Q: What surface does this minibinder cover on its target, the killer toxin from Basidiobolus meristosporus CBS 931.73?
Target sequence: MKQSIATAAAIFALSIGTTNGLGINCRGSSDCDFVANSGHVIAEMRQLCGGDQNQQFSNGQHIITVNEQITNFPVRRNFCAFTQNMGDRTIPKWKACQLLGFLADHGCNQCGSVPVDFPNVNDVSKGQLTVNRC
Starting binder: NALEERMEEIRQALREAFDEYVASGNPSPEQIRAFRQWAREVYNQLRQVYAYEDEQEQAQQAAQ

In silico complex, binder last:
Amino acid sequence: MKQSIATAAAIFALSIGTTNGLGINCRGSSDCDFVANSGHVIAEMRQLCGGDQNQQFSNGQHIITVNEQITNFPVRRNFCAFTQNMGDRTIPKWKACQLLGFLADHGCNQCGSVPVDFPNVNDVSKGQLTVNRC
Amino acid sequence: NALEERMEEIRQALREAFDEYVASGNPSPEQIRAFRQWAREVYNQLRQVYAYEDEQEQAQQAAQ
Repeated sequence: MKQSIATAAAIFALSIGTTNGLGINCRGSSDCDFVANSGHVIAEMRQLCGGDQNQQFSNGQHIITVNEQITNFPVRRNFCAFTQNMGDRTIPKWKACQLLGFLADHGCNQCGSVPVDFPNVNDVSKGQLTVNRC
Repeated sequence: NALEERMEEIRQALREAFDEYVASGNPSPEQIRAFRQWAREVYNQLRQVYAYEDEQEQAQQAAQ
């Protein structure tokens, strides 16, 4: 962070208590942009949210995988929901699926990341669920 | 700039998809032409989307 303390310092003093890290977002591989006519990766993942709601997932573990055609031609890619920046924490499947819901509500159709403690924490560096090409 | 970097990433991803299509699908010349036309259309559409987002981001920064 630069020490450019111009006139903006007073404004930031009024908004203390939050981090300036990246929050919930829809970023991902360019392949996320190419999922045509197949609907939405995140919506399909949410259809797969059955099963053992208490199954635990550790950092980097793939929770749900879908295979999508990324063009009008037979070229396919895998997309996964997985965690990042979790350290030794785990999340249960019901929480992962709740987080997919937050991504959908945010307007993400294909890919994105949401902090695992969203909305109380809006900083993916403190633990996140990610949907992206895998 | 960020827009051009994003568009280069998209171009490379389209090239990878094309190479995979050719290598595994053995497409006809007609199918190759159709893929290239689709890829150009997708590229142009995404350029408009990301150019709009870039304009919105710069407007936000200017308002600070």

A: Its two helices cover the target's helical Asp33 and Phe34, a loop running from Ile70 to Val75, and Arg77 on a strand. All structures and binding effects here are computed predictions, not experimental findings.

Q: The binder's Ala17, in helix 1, grazes the target's Ile70, Thr71, Val75 and Arg77. Which way does affinity move with p.Ala17His?

A: Downward, in the prediction. No reliable pose emerges, so crowding by the larger ring is only a guess.

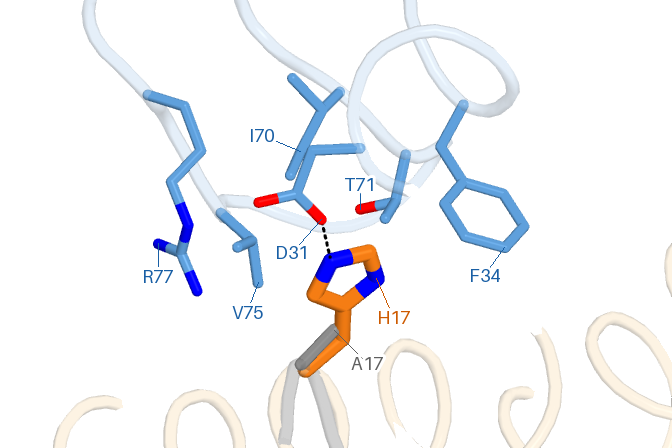
Close-up of p.Ala17His with target Asp31, Phe34, Ile70, Thr71, Val75 and Arg77, showing the old side chain gray, the new orange and the target blue. Only one of the repeated predictions is pictured each time, with dashes for its possible hydrogen bonds; the text follows the consensus of the predictions, so the two can differ.

Q: Binder Glu20, also in helix 1, forms a salt bridge with target Arg77. Is my colleague right that p.Glu20Arg binds more poorly?

A: Yes, predicted binding falls sharply. The mutant has no dependable placement, but it probably trades attraction for repulsion between arginines.

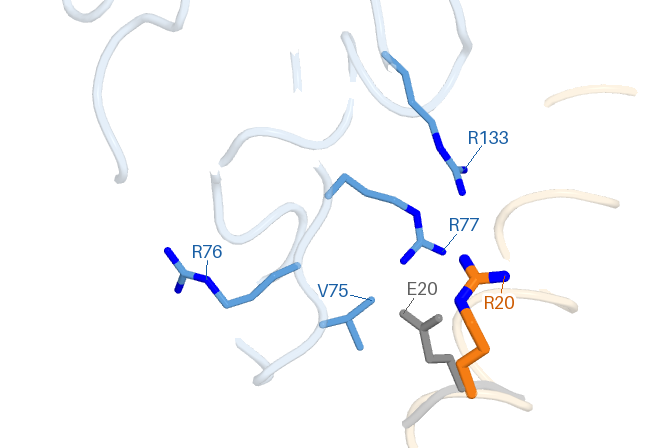
p.Glu20Arg laid onto the parent's pose, with target Val75, Arg76, Arg77 and Arg133.

Q: Binder Glu9, in helix 1, brushes target Ser30. Summarise the consequence of p.Glu9Ser.

A: Essentially unaltered predicted binding. Serine brushes Ser30 too, suggesting that the acid contributes little.

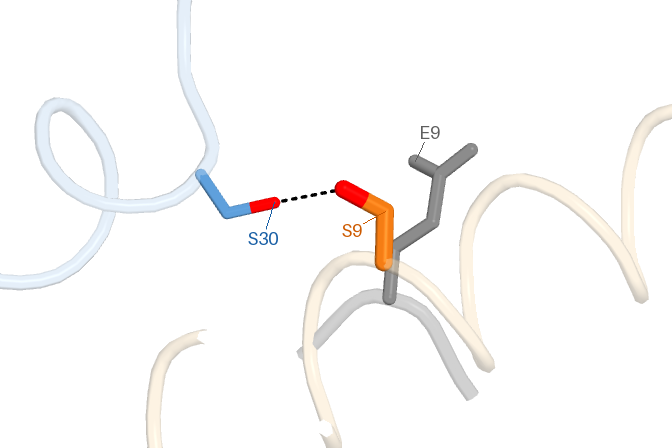
p.Glu9Ser beside target Ser30.

Q: Binder Trp38, in helix 2, rests against target Thr71 and Phe73. Does p.Trp38Tyr improve or worsen binding?

A: It improves predicted binding greatly, and this mutant becomes the parent sequence. Tyrosine keeps those contacts and adds Asn72. Its smaller ring may fit the loop more comfortably.

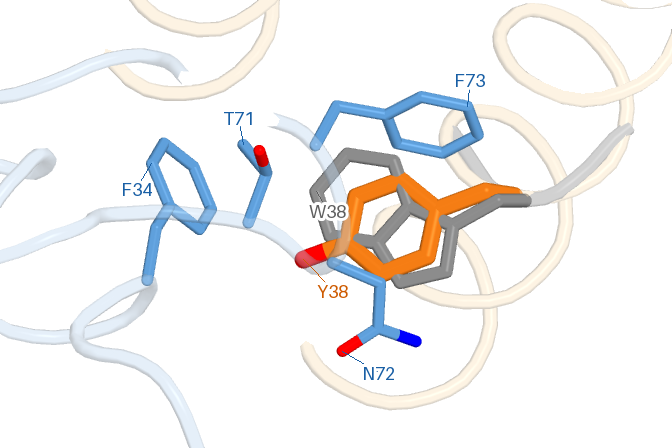
p.Trp38Tyr with target Phe34, Thr71, Asn72 and Phe73, the old binder laid onto the new pose.

Q: In this parent, binder Ala17 still lightly touches target Ile70, Thr71, Val75 and Arg77. Does p.Ala17His lose affinity here?

A: Yes, a large loss is predicted. Histidine hydrogen-bonds to Asp31 and presses against Phe34, Ile70, Thr71 and Val75, while binder Ala13 loses Phe34. The ring may wedge its neighbours away from the target.

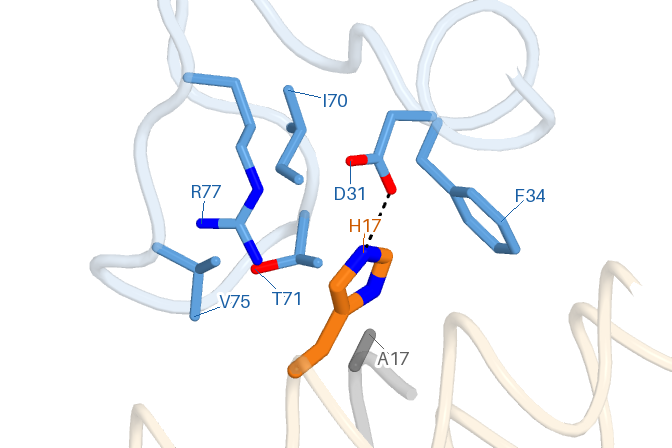
p.Ala17His in the Tyr38 parent, with target Asp31, Phe34, Ile70, Thr71, Val75 and Arg77.

Q: Binder Arg33, in helix 2, has no lasting target contact. Does binding get worse or better with p.Arg33Glu?

A: Most likely neither, by the prediction. Glutamate also stays clear of the target, which may explain the tolerance. Binder Arg6 loses a hydrogen bond to the target's Gly28 backbone, at no evident cost.

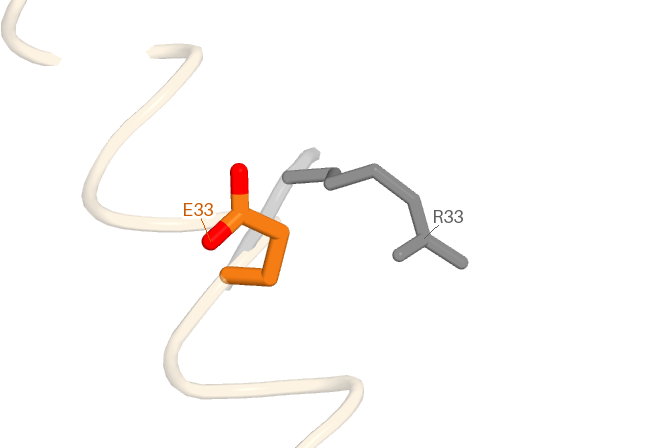
p.Arg33Glu, with no target residue near enough to draw.

Q: Binder Val42, in helix 2, sits against target Phe34. Where does affinity go with p.Val42Lys?

A: Upward, as modelled, so the parent sequence now carries Tyr38 and Lys42. Lysine keeps the Phe34 contact, plausibly through its hydrocarbon stem. Its charge may suit nearby target Asp33, but no salt bridge appears, so the contacts leave the gain unexplained.

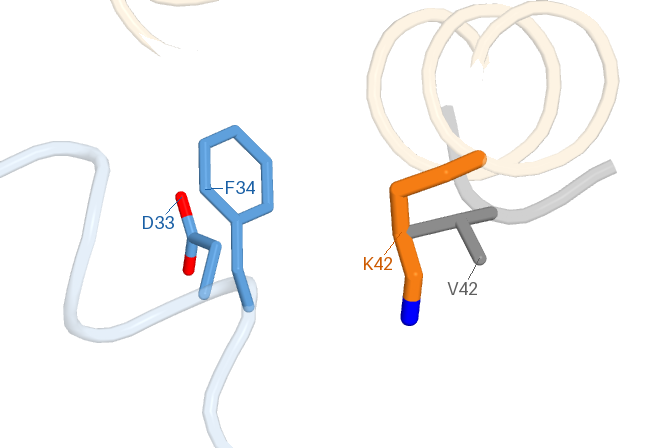
p.Val42Lys with target Asp33 and Phe34.

Q: Binder Ala17 still skims target Ile70, Thr71, Val75 and Arg77. Does p.Ala17His bind more poorly than this new parent, as my colleague thinks?

A: Yes, far more poorly in the prediction. Histidine again bonds to Asp31 and meets Phe34, Ile70, Thr71 and Val75, but now binder Phe35 loses Thr71. Extra contacts apparently cannot compensate for bulk in a tight space.

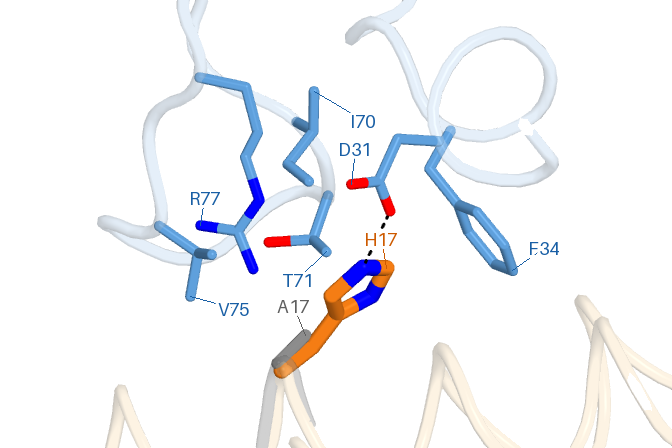
p.Ala17His with target Asp31, Phe34, Ile70, Thr71, Val75 and Arg77, the old binder laid onto the new pose.

Q: Binder Ala34, in helix 2, lies against target Phe73. Sum up the effect of p.Ala34Glu.

A: Little change in computed binding. Glutamate still touches Phe73, perhaps with its charge facing water. Binder Lys42 gains a hydrogen bond to the target's Asp33 backbone, without evident benefit.

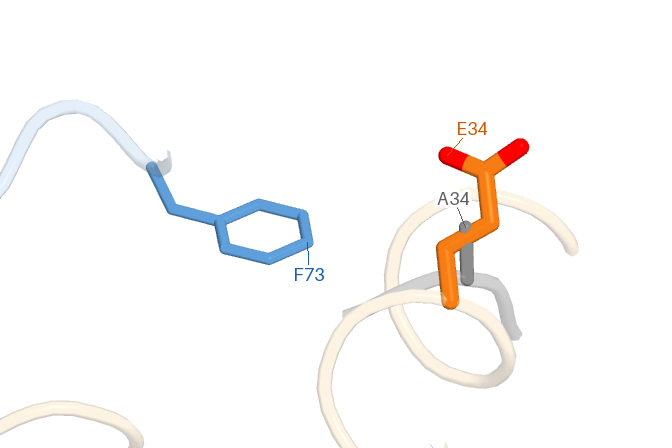
p.Ala34Glu beside target Phe73.

Q: Binder Tyr21, in helix 1, stacks against target Phe73 and Pro74. Does p.Tyr21Ile help or hurt?

A: It hurts predicted binding. Isoleucine keeps Phe73 but exchanges Pro74 for Val75, and binder Tyr38 loses Phe73. A branched side chain seems a poor substitute for a flat ring here.

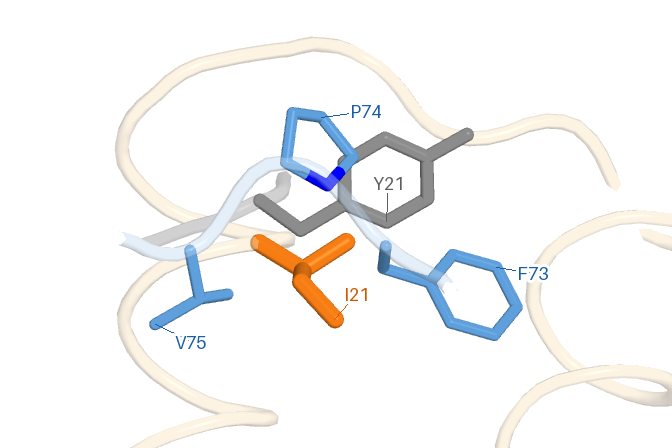
p.Tyr21Ile with target Phe73, Pro74 and Val75.

Q: Starting again from Tyr21 against Phe73 and Pro74, does p.Tyr21Phe lose affinity?

A: No, predicted affinity is preserved. Phenylalanine keeps both contacts, suggesting that the ring matters and the hydroxyl is dispensable. The parent sequence retains tyrosine.

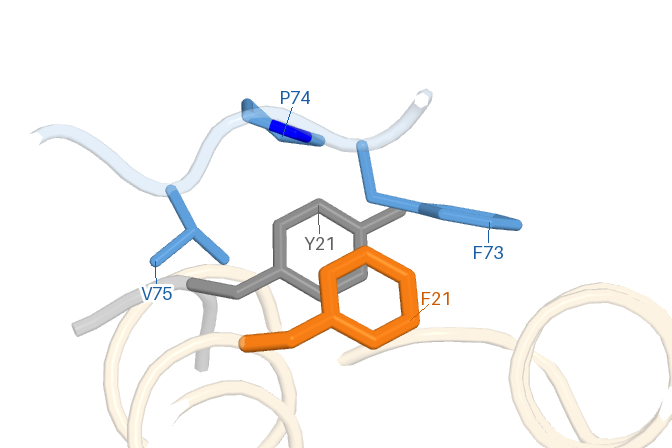
p.Tyr21Phe with target Phe73, Pro74 and Val75.

Q: With that same tyrosine on Phe73 and Pro74, is p.Tyr21Val worse or better?

A: Worse, according to the prediction. Valine reaches only Phe73, which binder Ala34 and Tyr38 both lose. Binder Ala17 now nestles against Val75, Phe18 meets Phe73, and the Ala34 backbone hydrogen-bonds to Asn72. This rearrangement apparently cannot replace a ring that reaches Pro74.

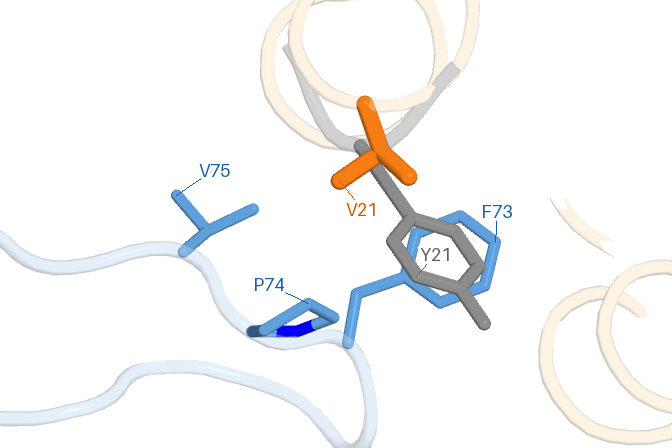
p.Tyr21Val with target Phe73, Pro74 and Val75.

Q: Binder Val49, in helix 2, makes no consistent target contact. Which way does p.Val49Lys move affinity?

A: Predicted affinity stays put. Lysine forms a salt bridge with target Asp33, while binder Arg6 loses its own bridge to that residue. The exchange may simply cancel out.

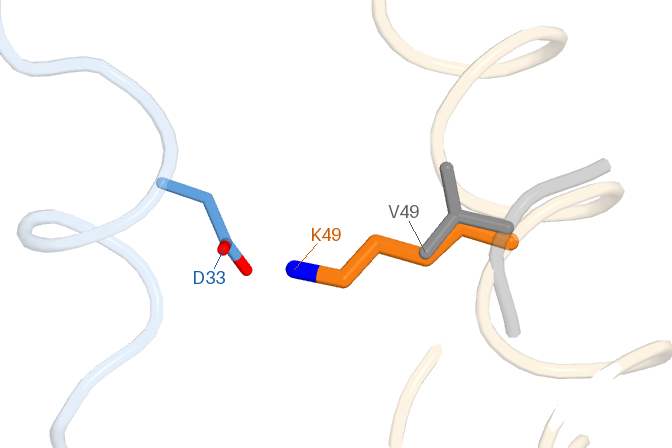
p.Val49Lys beside target Asp33.

Q: Binder Tyr38 contacts target Thr71, Asn72 and Phe73. My colleague expects p.Tyr38Trp to bind more poorly, with Lys42 present. Is that so?

A: Yes, a steep drop is predicted. Tryptophan touches the same residues, so reaching Asn72 cannot alone explain tyrosine's advantage. Ring shape or the hydroxyl may be responsible.

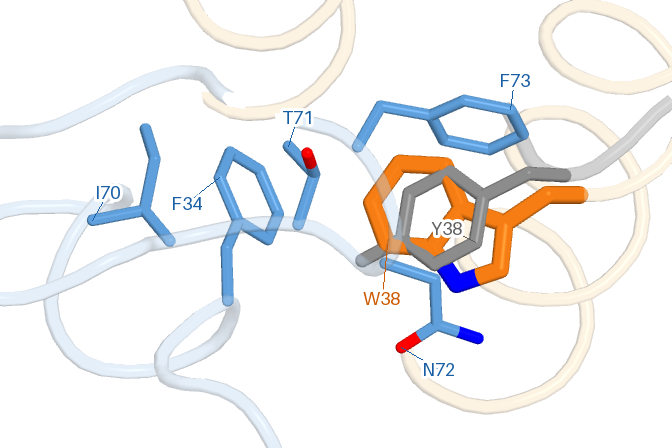
p.Tyr38Trp with target Phe34, Ile70, Thr71, Asn72 and Phe73.

Q: Binder Tyr52, in helix 2, has no regular partner on the target. Summarise the consequence of p.Tyr52Glu.

A: Comparable predicted binding. Glutamate finds no partner either, so this position probably lies outside the interface.

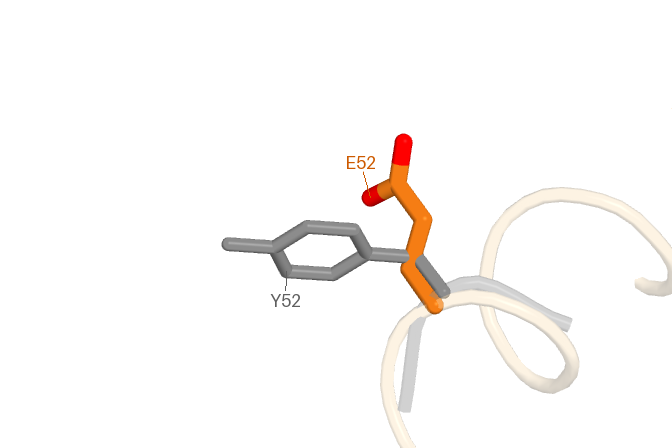
p.Tyr52Glu, with no target residue close enough to show.

Q: Binder Gln56, further along helix 2, also lacks a stable target contact. Does p.Gln56Arg improve or worsen binding?

A: Neither; it looks neutral in the model. Arginine makes no lasting contact, and its charge is presumably too distant to matter.

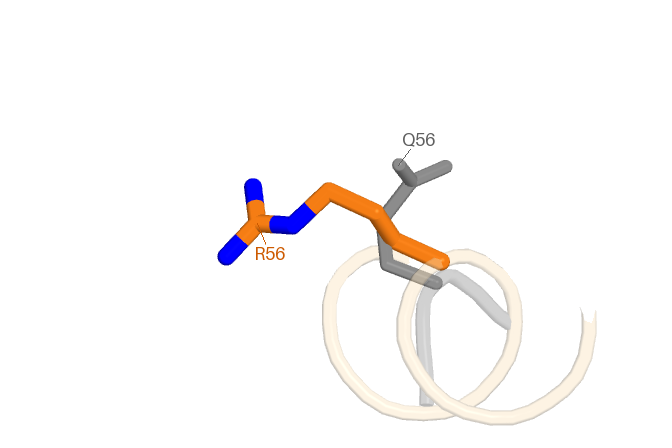
p.Gln56Arg, the old binder laid onto the new pose, with no target residue near enough to draw.

Q: Binder Leu46, in helix 2, leans on target Asp33 and Phe34. Does p.Leu46Met lose affinity?

A: No, computed affinity holds. Methionine keeps Asp33 and loses Phe34, perhaps tolerably because other binder residues cover that ring. The parent sequence keeps leucine.

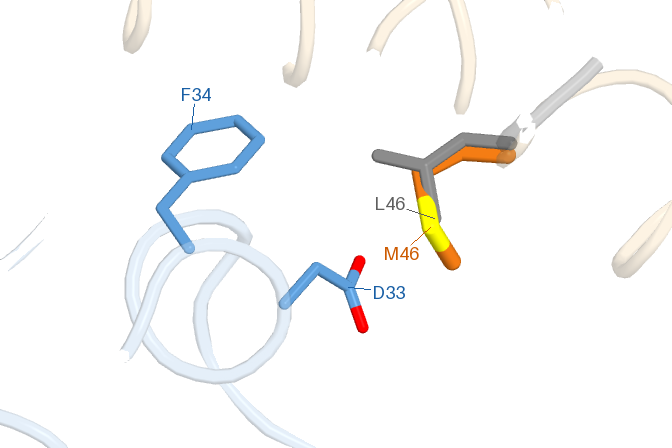
p.Leu46Met with target Asp33 and Phe34.

Q: Which design is best overall?

A: The p.Trp38Tyr/p.Val42Lys mutant, predicted to bind far better than the start, with a confidently modelled interface.
Final binder: NALEERMEEIRQALREAFDEYVASGNPSPEQIRAFRQYAREKYNQLRQVYAYEDEQEQAQQAAQ

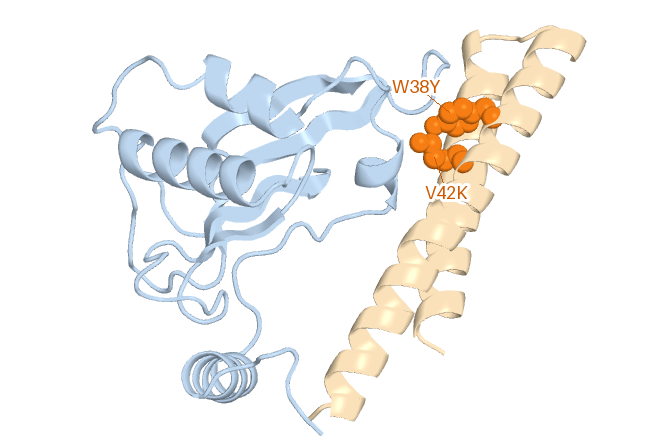
The final complex, target pale blue and binder pale orange, with Tyr38 and Lys42 as orange spheres.

Q: What does this target want from a binder?

A: The predictions favor covering two exposed target rings. Phe34 is surrounded by binder Ile10, Ala13, Leu14, Lys42 and Leu46, with lysine preferred to valine at 42 and methionine tolerated at 46. The Phe73 loop is met by binder Tyr21, Ala34, Phe35 and Tyr38, and favors tyrosine or phenylalanine at 21 and tyrosine at 38.

Polar contacts border that patch. Binder Glu20 pairs with target Arg77, while binder Arg6 and Tyr50 engage target Asp33, although those two positions are untested.

The predictions favor keeping binder position 17 small and 20 acidic, and avoiding histidine at 17, arginine at 20, isoleucine or valine at 21 and tryptophan at 38. Binder positions 9, 33, 34, 49, 52 and 56 accept the changes tried, with no predicted gain.